The binder covers a stretch of gamma-aminobutyric acid receptor-associated protein-like 2 that runs from an exposed helix and the loop after it to the edge of a neighbouring strand, where the surface is hydrophobic but lined with basic residues.

Target sequence: MKWMFKEDHSLEHRCVESAKIRNKYPDRVPVIVEKVSGSQIVDIDKRKYLVPSDITVAQFMWIIRKRIQLPSEKAIFLFVDKTVPQSSLTMGQLYDKEKDEDGFLYVAYSGENTFG

Starting minibinder, 65 residues: QDFIKMSDEEILRRIRRGDRRFIRAFRRYARANGLELPSMIKFLEAQIKASKSGSKSSAYVFQFQ

In silico complex, binder last:
Amino acid sequence: MKWMFKEDHSLEHRCVESAKIRNKYPDRVPVIVEKVSGSQIVDIDKRKYLVPSDITVAQFMWIIRKRIQLPSEKAIFLFVDKTVPQSSLTMGQLYDKEKDEDGFLYVAYSGENTFG
Amino acid sequence: QDFIKMSDEEILRRIRRGDRRFIRAFRRYARANGLELPSMIKFLEAQIKASKSGSKSSAYVFQFQ
Repeated sequence: MKWMFKEDHSLEHRCVESAKIRNKYPDRVPVIVEKVSGSQIVDIDKRKYLVPSDITVAQFMWIIRKRIQLPSEKAIFLFVDKTVPQSSLTMGQLYDKEKDEDGFLYVAYSGENTFG
Repeated sequence: QDFIKMSDEEILRRIRRGDRRFIRAFRRYARANGLELPSMIKFLEAQIKASKSGSKSSAYVFQFQ
């Protein structure tokens, strides 16, 4: 997947920014949220999030639904590295396992249960 | 009943008031989405507390540029 955040910011900038954020907010993890290209779901207006490490993936999905005002009956799927993460994992656990080399966790969302 | 369109405060108010139909429906919705009611109540309380701080950076989950 092509990440607009990576297109807009150099690796050096992303590394410096993630390190700064982790130092300032040690109980939170920096997350990039972008829509899967071609998905019919509504686009999110902001892509950078600072997320408490102790909330679950399921709780984070609630936040995303609220942000995009996605009706409860509409499907949303989250993908990390092309895989659907377990909803019971904490965002801190997910971050530790799947963070990018730049120190951000990249989360894609889609209205379809397929990546890409 | 669209829980996403309700405020966090209204959801908690309905639960604390003992609205049995609402609680049953919300619990069912939560479980379908991988959430348990007690943990969701704590989560909603934390979001409300953070929003009352009046600072974007102190919000429970916040965006930044």

Every structure and every effect on binding described here is computed, not measured.

At the start, binder F3, I4, I11, F26, Y29, M40, F43 and L44 gather around W62 on the target helix. The binder's N-terminus reaches target K66 and S72, while its C-terminal tail lies along the target strand at K48, Y49 and L50.

The first design combines A46R and F64M. Binder A46, in helix 3, has no steady partner, and F64, in the tail, rests against target I21, K48, Y49, L50 and F104. Predicted effect on binding: probable improvement, and both changes are carried forward. R46 forms a salt bridge with target D54, although it also approaches the positive target R28. M64 keeps target I21, K48 and L50 and adds a backbone hydrogen bond to K48. The new charge pair is a plausible source of the gain, but neither change is tested alone.

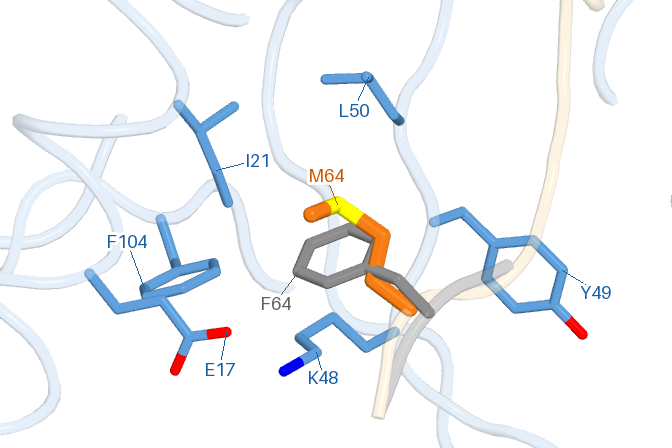
F64M beside target I21, K48, Y49, L50 and F104, with the old side chain gray, the new one orange and target residues blue. Throughout, dashed lines are the polar contacts of just the one model drawn; the description keeps to bonds found in a majority of the models.

G34L alters a loop glycine that only grazes target A58 and S87. Compared with the best design so far, it is predicted to produce looser binding, so G34 stays. The leucine settles against target S87, but in the tail M64 leaves target L50 and Q65 loses its hydrogen bond to target K48. The loop may need a backbone shape that glycine adopts more easily.

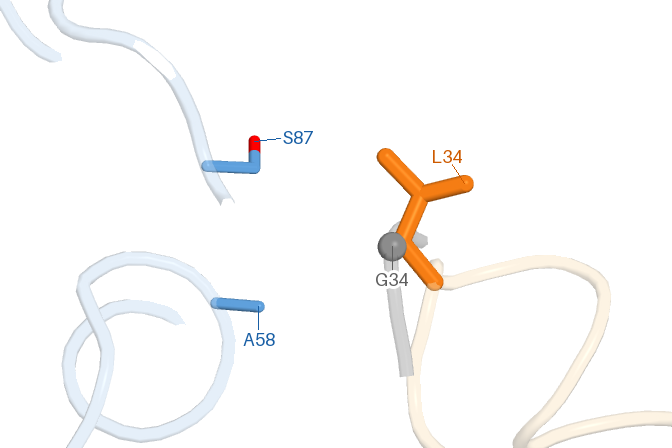
G34L with target A58 and S87.

L44I changes a helix 3 leucine that lies against target W62. Versus the best design so far, this variant is predicted to be the weaker binder and is set aside. I44 makes no lasting target contact. Moving the branch closer to the backbone probably draws the side chain away from the tryptophan, even though its size is unchanged.

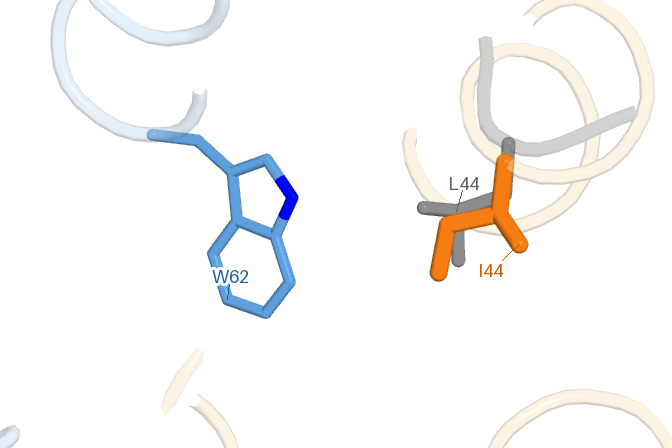
L44I with target W62.

D8Y and Y60I come together. Binder D8, in helix 1, pairs with target K66, and Y60, in the tail, touches target P52. Computed effect: a large impairment, and neither is kept. Y8 trades the salt bridge for packing against target W62 and K66, while I60 finds no steady partner. Binder Y29 gains a hydrogen bond to target W62 but leaves target S72, and binder F3 and F26 come off W62. Either the rearranged cluster or the lost tail contact could be responsible.

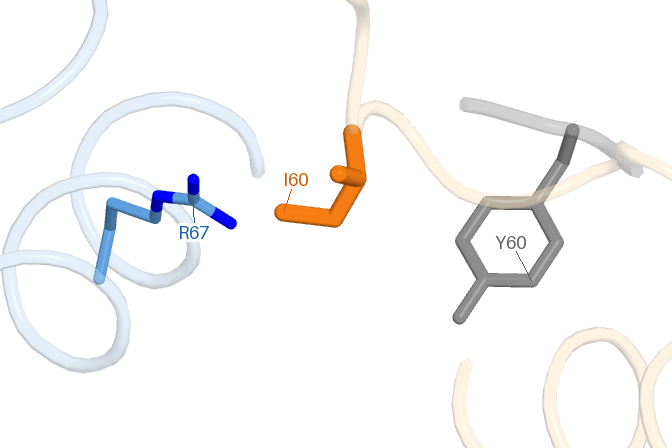
Y60I near target R67, with the old binder laid onto the new pose.

F26Q and F62G replace two binder aromatics. F26, in helix 2, touches target W62, and F62 both rests on target L50 and pairs with its backbone. The design is expected to bind much more loosely than the best so far and is dropped. It cannot be placed reliably on the target, so there are no new contacts to read. Lost hydrophobic packing and a floppier tail are both possible causes.

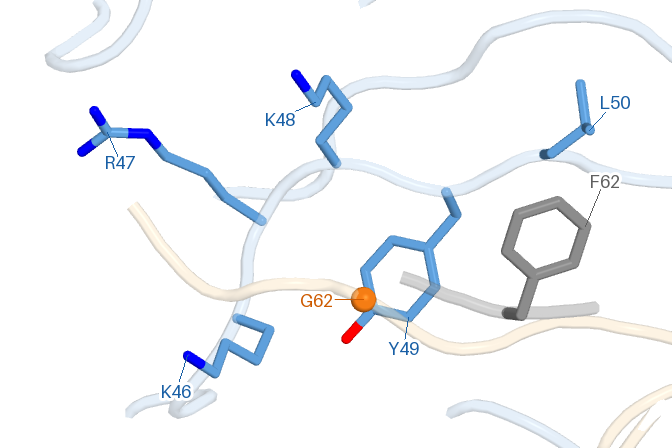
F62G along target K46 to L50, with the variant laid onto the earlier design's pose.

D2Y changes an aspartate near the N-terminus that hydrogen bonds to the side chain and backbone of target S72, close to the like charge of target E73. The variant is predicted to be the weaker binder, and D2 remains. Y2 only brushes those residues, and binder Y29 also loses S72. The hydrogen bonds appear to be worth more than relief from charge repulsion.

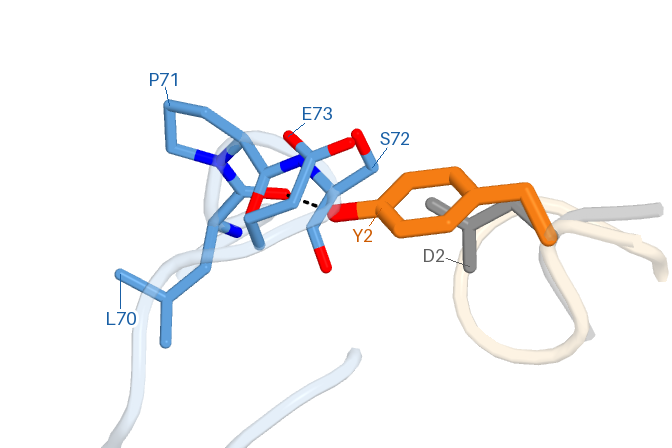
D2Y with target L70, P71, S72 and E73.

K5M replaces a loop lysine that scarcely reaches target Q69. Predicted effect: probably a wash, so K5 stays. M5 lies against target Q69 and P71, and binder R46 and F62 pick up target P52 and Y49, respectively. Meanwhile binder F3 leaves target W62, and V61 leaves target V51 and I63. The gains and losses may simply cancel.

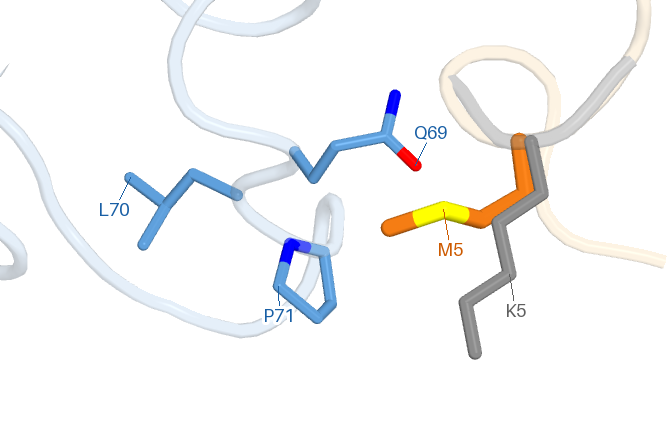
K5M with target Q69, L70 and P71.

Q47R is paired with M64D. Binder Q47, in helix 3, skims target I63, while M64 contacts target I21, K48 and L50. Together they produce tighter predicted binding, and this becomes the best design so far. D64 gives up those contacts for a salt bridge with the target's R47. The binder's own new R47 only grazes target W62, I63 and K66. Elsewhere, the bridge from binder D8 to target K66 and the backbone bond from F62 to target L50 disappear. An acid plausibly suits this basic edge of the target, though the credit cannot be divided between the changes.

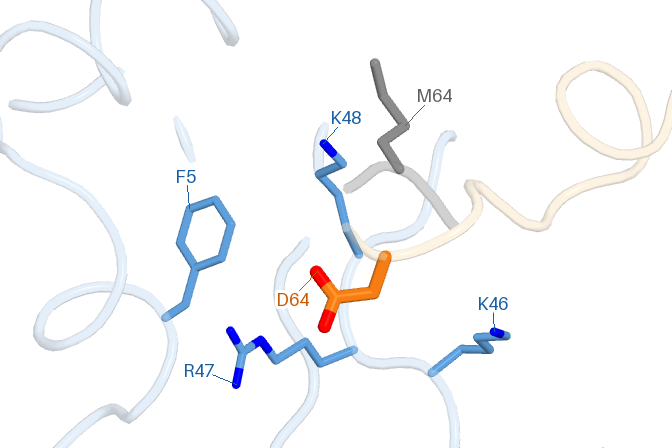
M64D with target F5, K46, R47 and K48, the old binder laid onto the new pose.

K5L and S53A alter the lysine at the fringe of target Q69 and a helix 3 serine with no steady contact. The variant is modelled as about an equally good binder and is not adopted. L5 touches target Q69 as binder I4 lets go of it, A53 stays unengaged, and D8 regains target K66. As with methionine, a hydrophobic residue at position 5 seems to exchange contacts without net benefit.

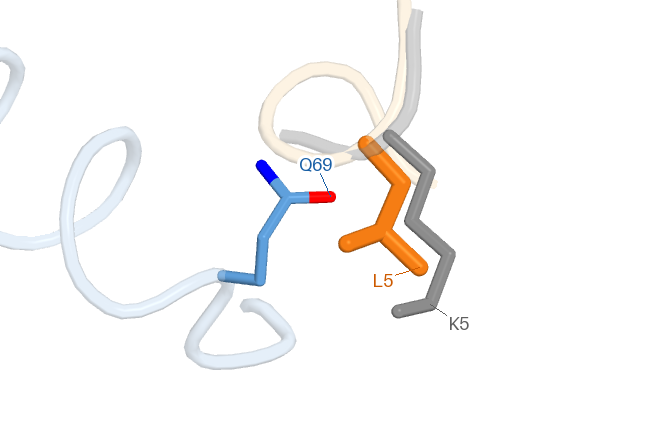
K5L with target Q69.

I4T changes a loop isoleucine nestled among target W62, R65, K66, Q69 and S72, with its backbone bonded to K66. Computed effect: probable impairment, so I4 is retained. T4 keeps target W62 and R65 and hydrogen bonds to the backbone of target L70, but loses the rest. The smaller, polar side chain likely fills this recess less well.

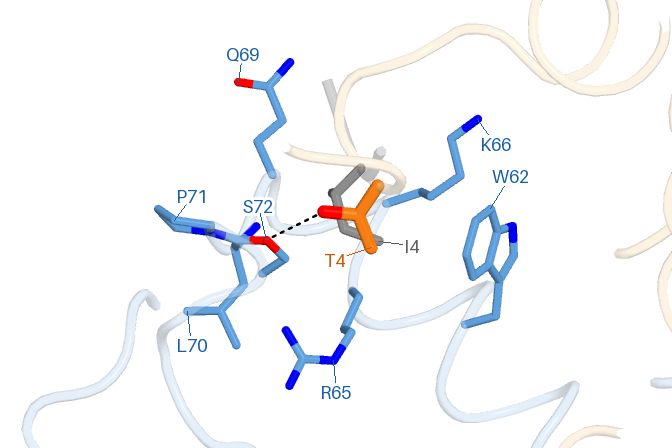
I4T among target W62, R65, K66, Q69, L70 and S72.

D8Q and Y29Q are tried together. Binder D8 now only skirts target W62 and K66, whereas Y29, in helix 2, leans on target W62 and S72. Predicted binding is far looser than for the best design so far, and both are discarded. Q8 stays as peripheral as D8. Q29 hydrogen bonds to target S72 but loses the ring's packing, and binder I4 no longer packs against target K66. The contacts point toward position 29 without excluding a cost at position 8.

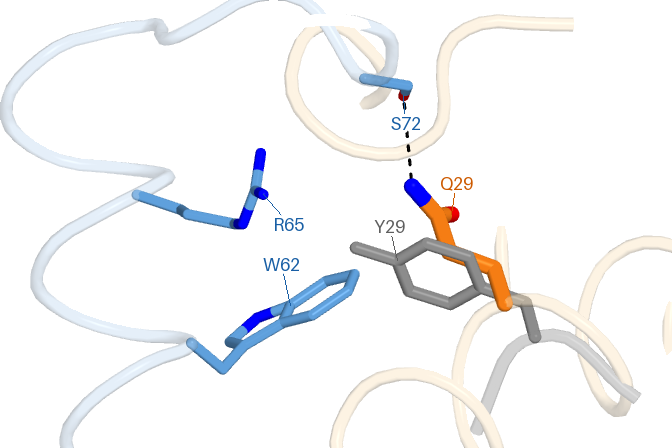
Y29Q with target W62, R65 and S72.

Y29W, alone, changes the same tyrosine beside target W62 and S72. Versus the best design so far, this variant is predicted to be the stronger binder, and it is carried forward. W29 keeps both contacts, reaches target R65 and hydrogen bonds to the backbone of target S72. Around it, binder N33 bonds to target R65, D2 meets target P71 and I4 meets target L70. The indole probably suits this site because it offers a broad face and a hydrogen bond donor together.

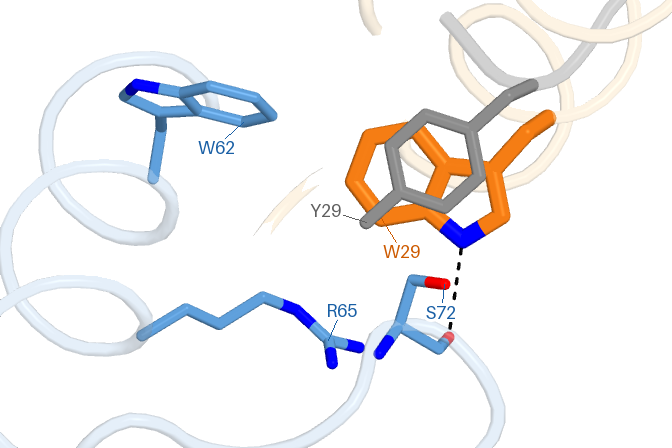
Y29W with target W62, R65 and S72.

F3I comes with F43W. Binder F3 now touches target S72, and F43, in helix 3, sits among target I55, Q59, W62 and I63. Predicted effect: severe impairment, so both phenylalanines stay. No trustworthy bound arrangement emerges, and contacts cannot explain the result. Tryptophan may be too bulky at position 43, but F3I could also contribute.

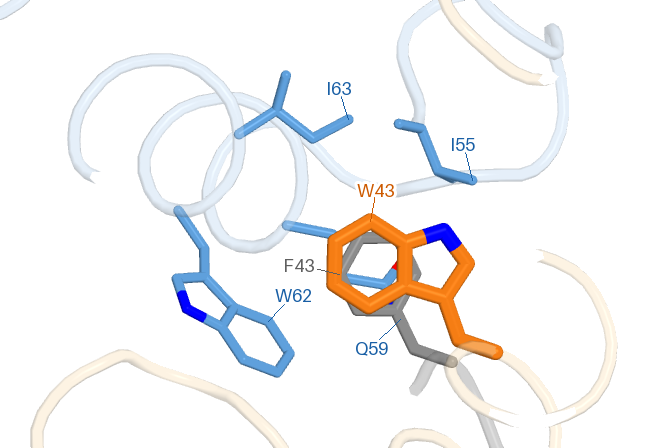
F43W with target I55, Q59, W62 and I63.

M40R and Y60L follow. Binder M40, in helix 3, contacts target W62, while Y60 now lies against target P52 and I63 and pairs with the backbone of target L50. The pair produces much looser computed binding and is rejected. The binder's position is again too uncertain to interpret. A charge in the hydrophobic cluster could be costly, as could losing the tyrosine ring.

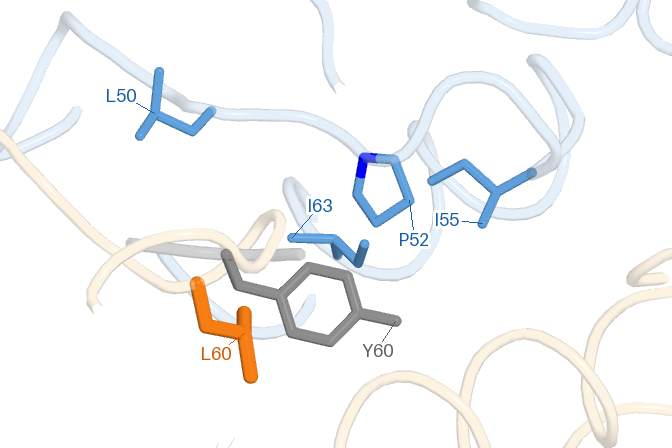
Y60L with target L50, P52, I55 and I63.

F43M and D64E change the ring that meets target I55, Q59, W62 and I63 and the acid paired with target R47. This variant is expected to be by far the weaker binder and is not kept. M43 holds only target Q59 and W62, and E64 loses the salt bridge despite keeping the charge. Binder L44 and R47 also slip off target W62. Shape and reach seem to matter even when the general chemistry is preserved, though each change's share is unknown.

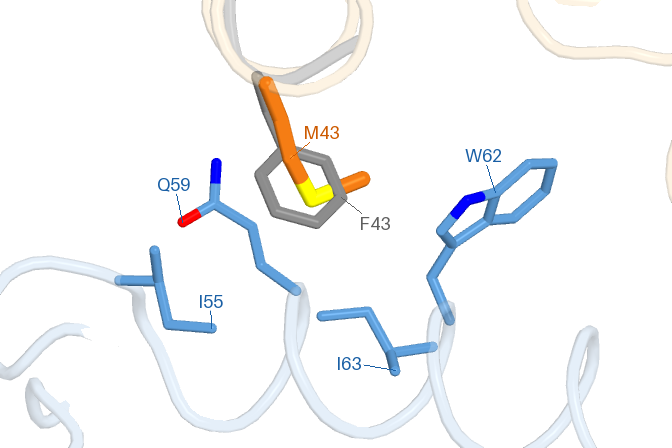
F43M with target I55, Q59, W62 and I63.

D2Q is combined with K56S. Binder D2 touches target P71 and hydrogen bonds to target S72, and loop residue K56 has no regular partner. Modelled effect: a large impairment, and neither is retained. Q2 bonds to target E73 instead, binder I4 loses target L70 and S72, and S56 remains unengaged. Together with D2Y, this suggests that aspartate pins the N-terminus in place, although K56S is not tested separately.

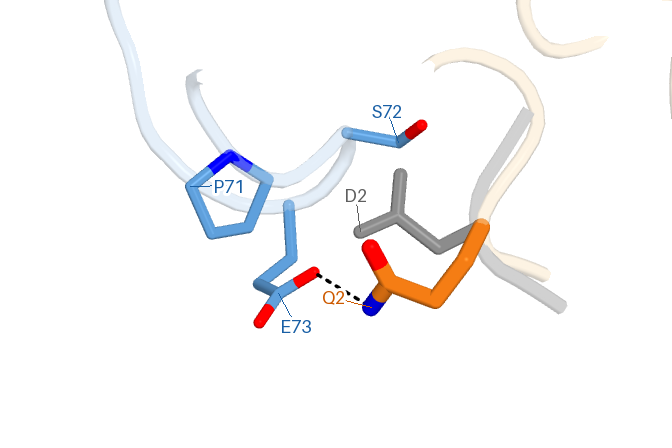
D2Q with target P71, S72 and E73.

S58G changes a tail serine that lightly brushes target R28 and L50. Compared with the best design so far, it gives roughly equivalent predicted binding, and S58 stays. The G58 backbone hydrogen bonds to target R28. Added flexibility may offset whatever that bond provides.

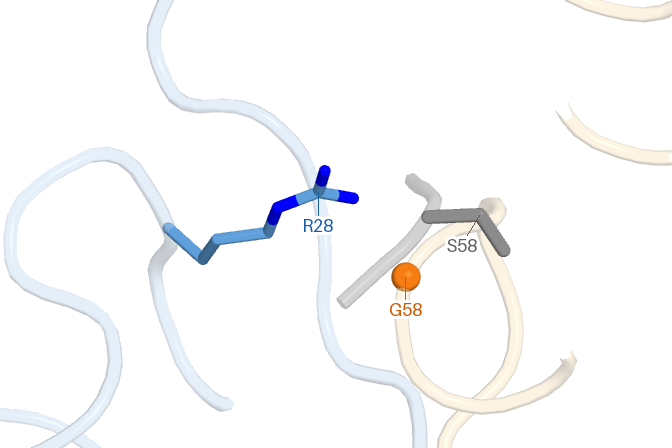
S58G with target R28.

S58K and D64W replace that same serine and the aspartate bridged to target R47. The variant is predicted to bind about as well as the best design so far and is not taken up. K58 barely reaches target R28. W64 settles against target I21, P30, K48, Y49, L50 and F104 and hydrogen bonds to target E17 and K48, while binder Y60 leaves target I63. Position 64 may have alternative ways to engage, one charged and one aromatic, though a lysine near target R28 could be masking a gain.

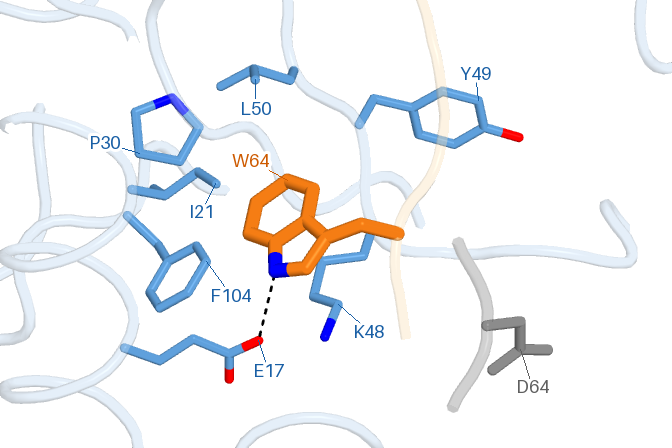
D64W with target E17, I21, P30, K48, Y49, L50 and F104, the old binder laid onto the new pose.

W29F changes the tryptophan that spans target W62, R65 and S72 and bonds to the S72 backbone. Predicted effect: a large impairment, so W29 remains. F29 still touches target W62 and S72 but loses R65 and the hydrogen bond. Binder D2 also leaves target P71, and binder R47 leaves target W62. An aromatic ring alone appears insufficient, which fits the idea that both the indole's size and its donor count.

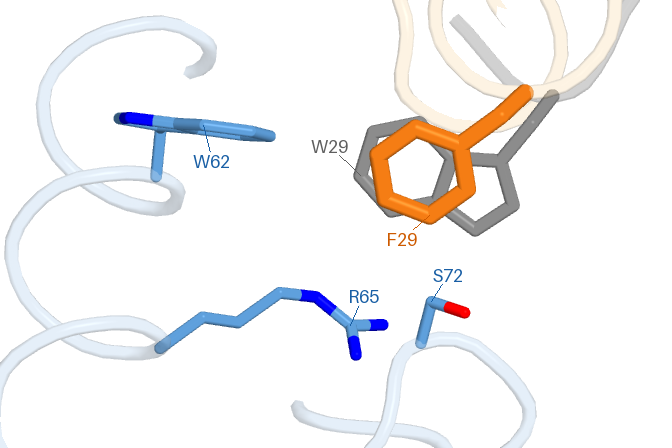
W29F with target W62, R65 and S72.

The best design overall carries Y29W, A46R, Q47R and F64D, the last by way of methionine. Its interface is modelled with confidence, and it is predicted to bind far better than the starting design.

Final sequence: QDFIKMSDEEILRRIRRGDRRFIRAFRRWARANGLELPSMIKFLERRIKASKSGSKSSAYVFQDQ

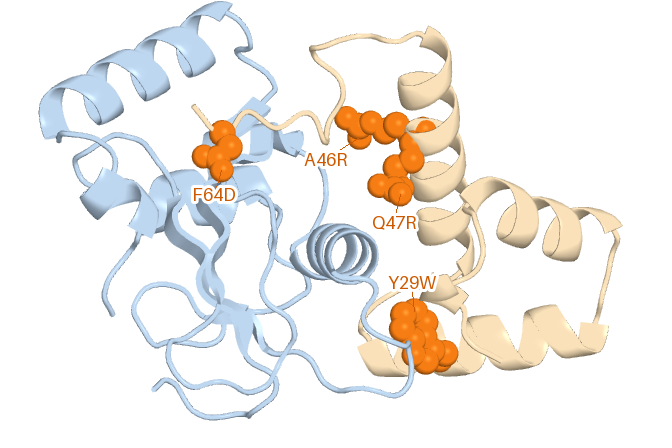
The whole final complex, with the target pale blue, the binder pale orange and the side chains that differ from the start as orange spheres.

The predictions favor a binder that encloses target W62 in closely fitted hydrophobic side chains, here I4, I11, F26, W29, M40, F43 and L44. Single changes give the clearest preferences: tryptophan at 29 to span target W62, R65 and S72, isoleucine over threonine at 4, leucine over isoleucine at 44, and glycine over leucine at 34. Aspartate is favored at 2, where it hydrogen bonds to target S72.

Paired changes give less direct support for keeping binder F26, M40, F43, Y60 and F62, for arginines at 46, facing target D54, and at 47, and for aspartate at 64, facing target R47. Tryptophan is a possible alternative at 64. Extra contacts at binder positions 5 and 58 bring no predicted gain. The changes to avoid are those that shrink or add polar groups in place of the packing around target W62, strip the rings from tail positions 60 and 62, or give up the hydrogen bonds to target S72.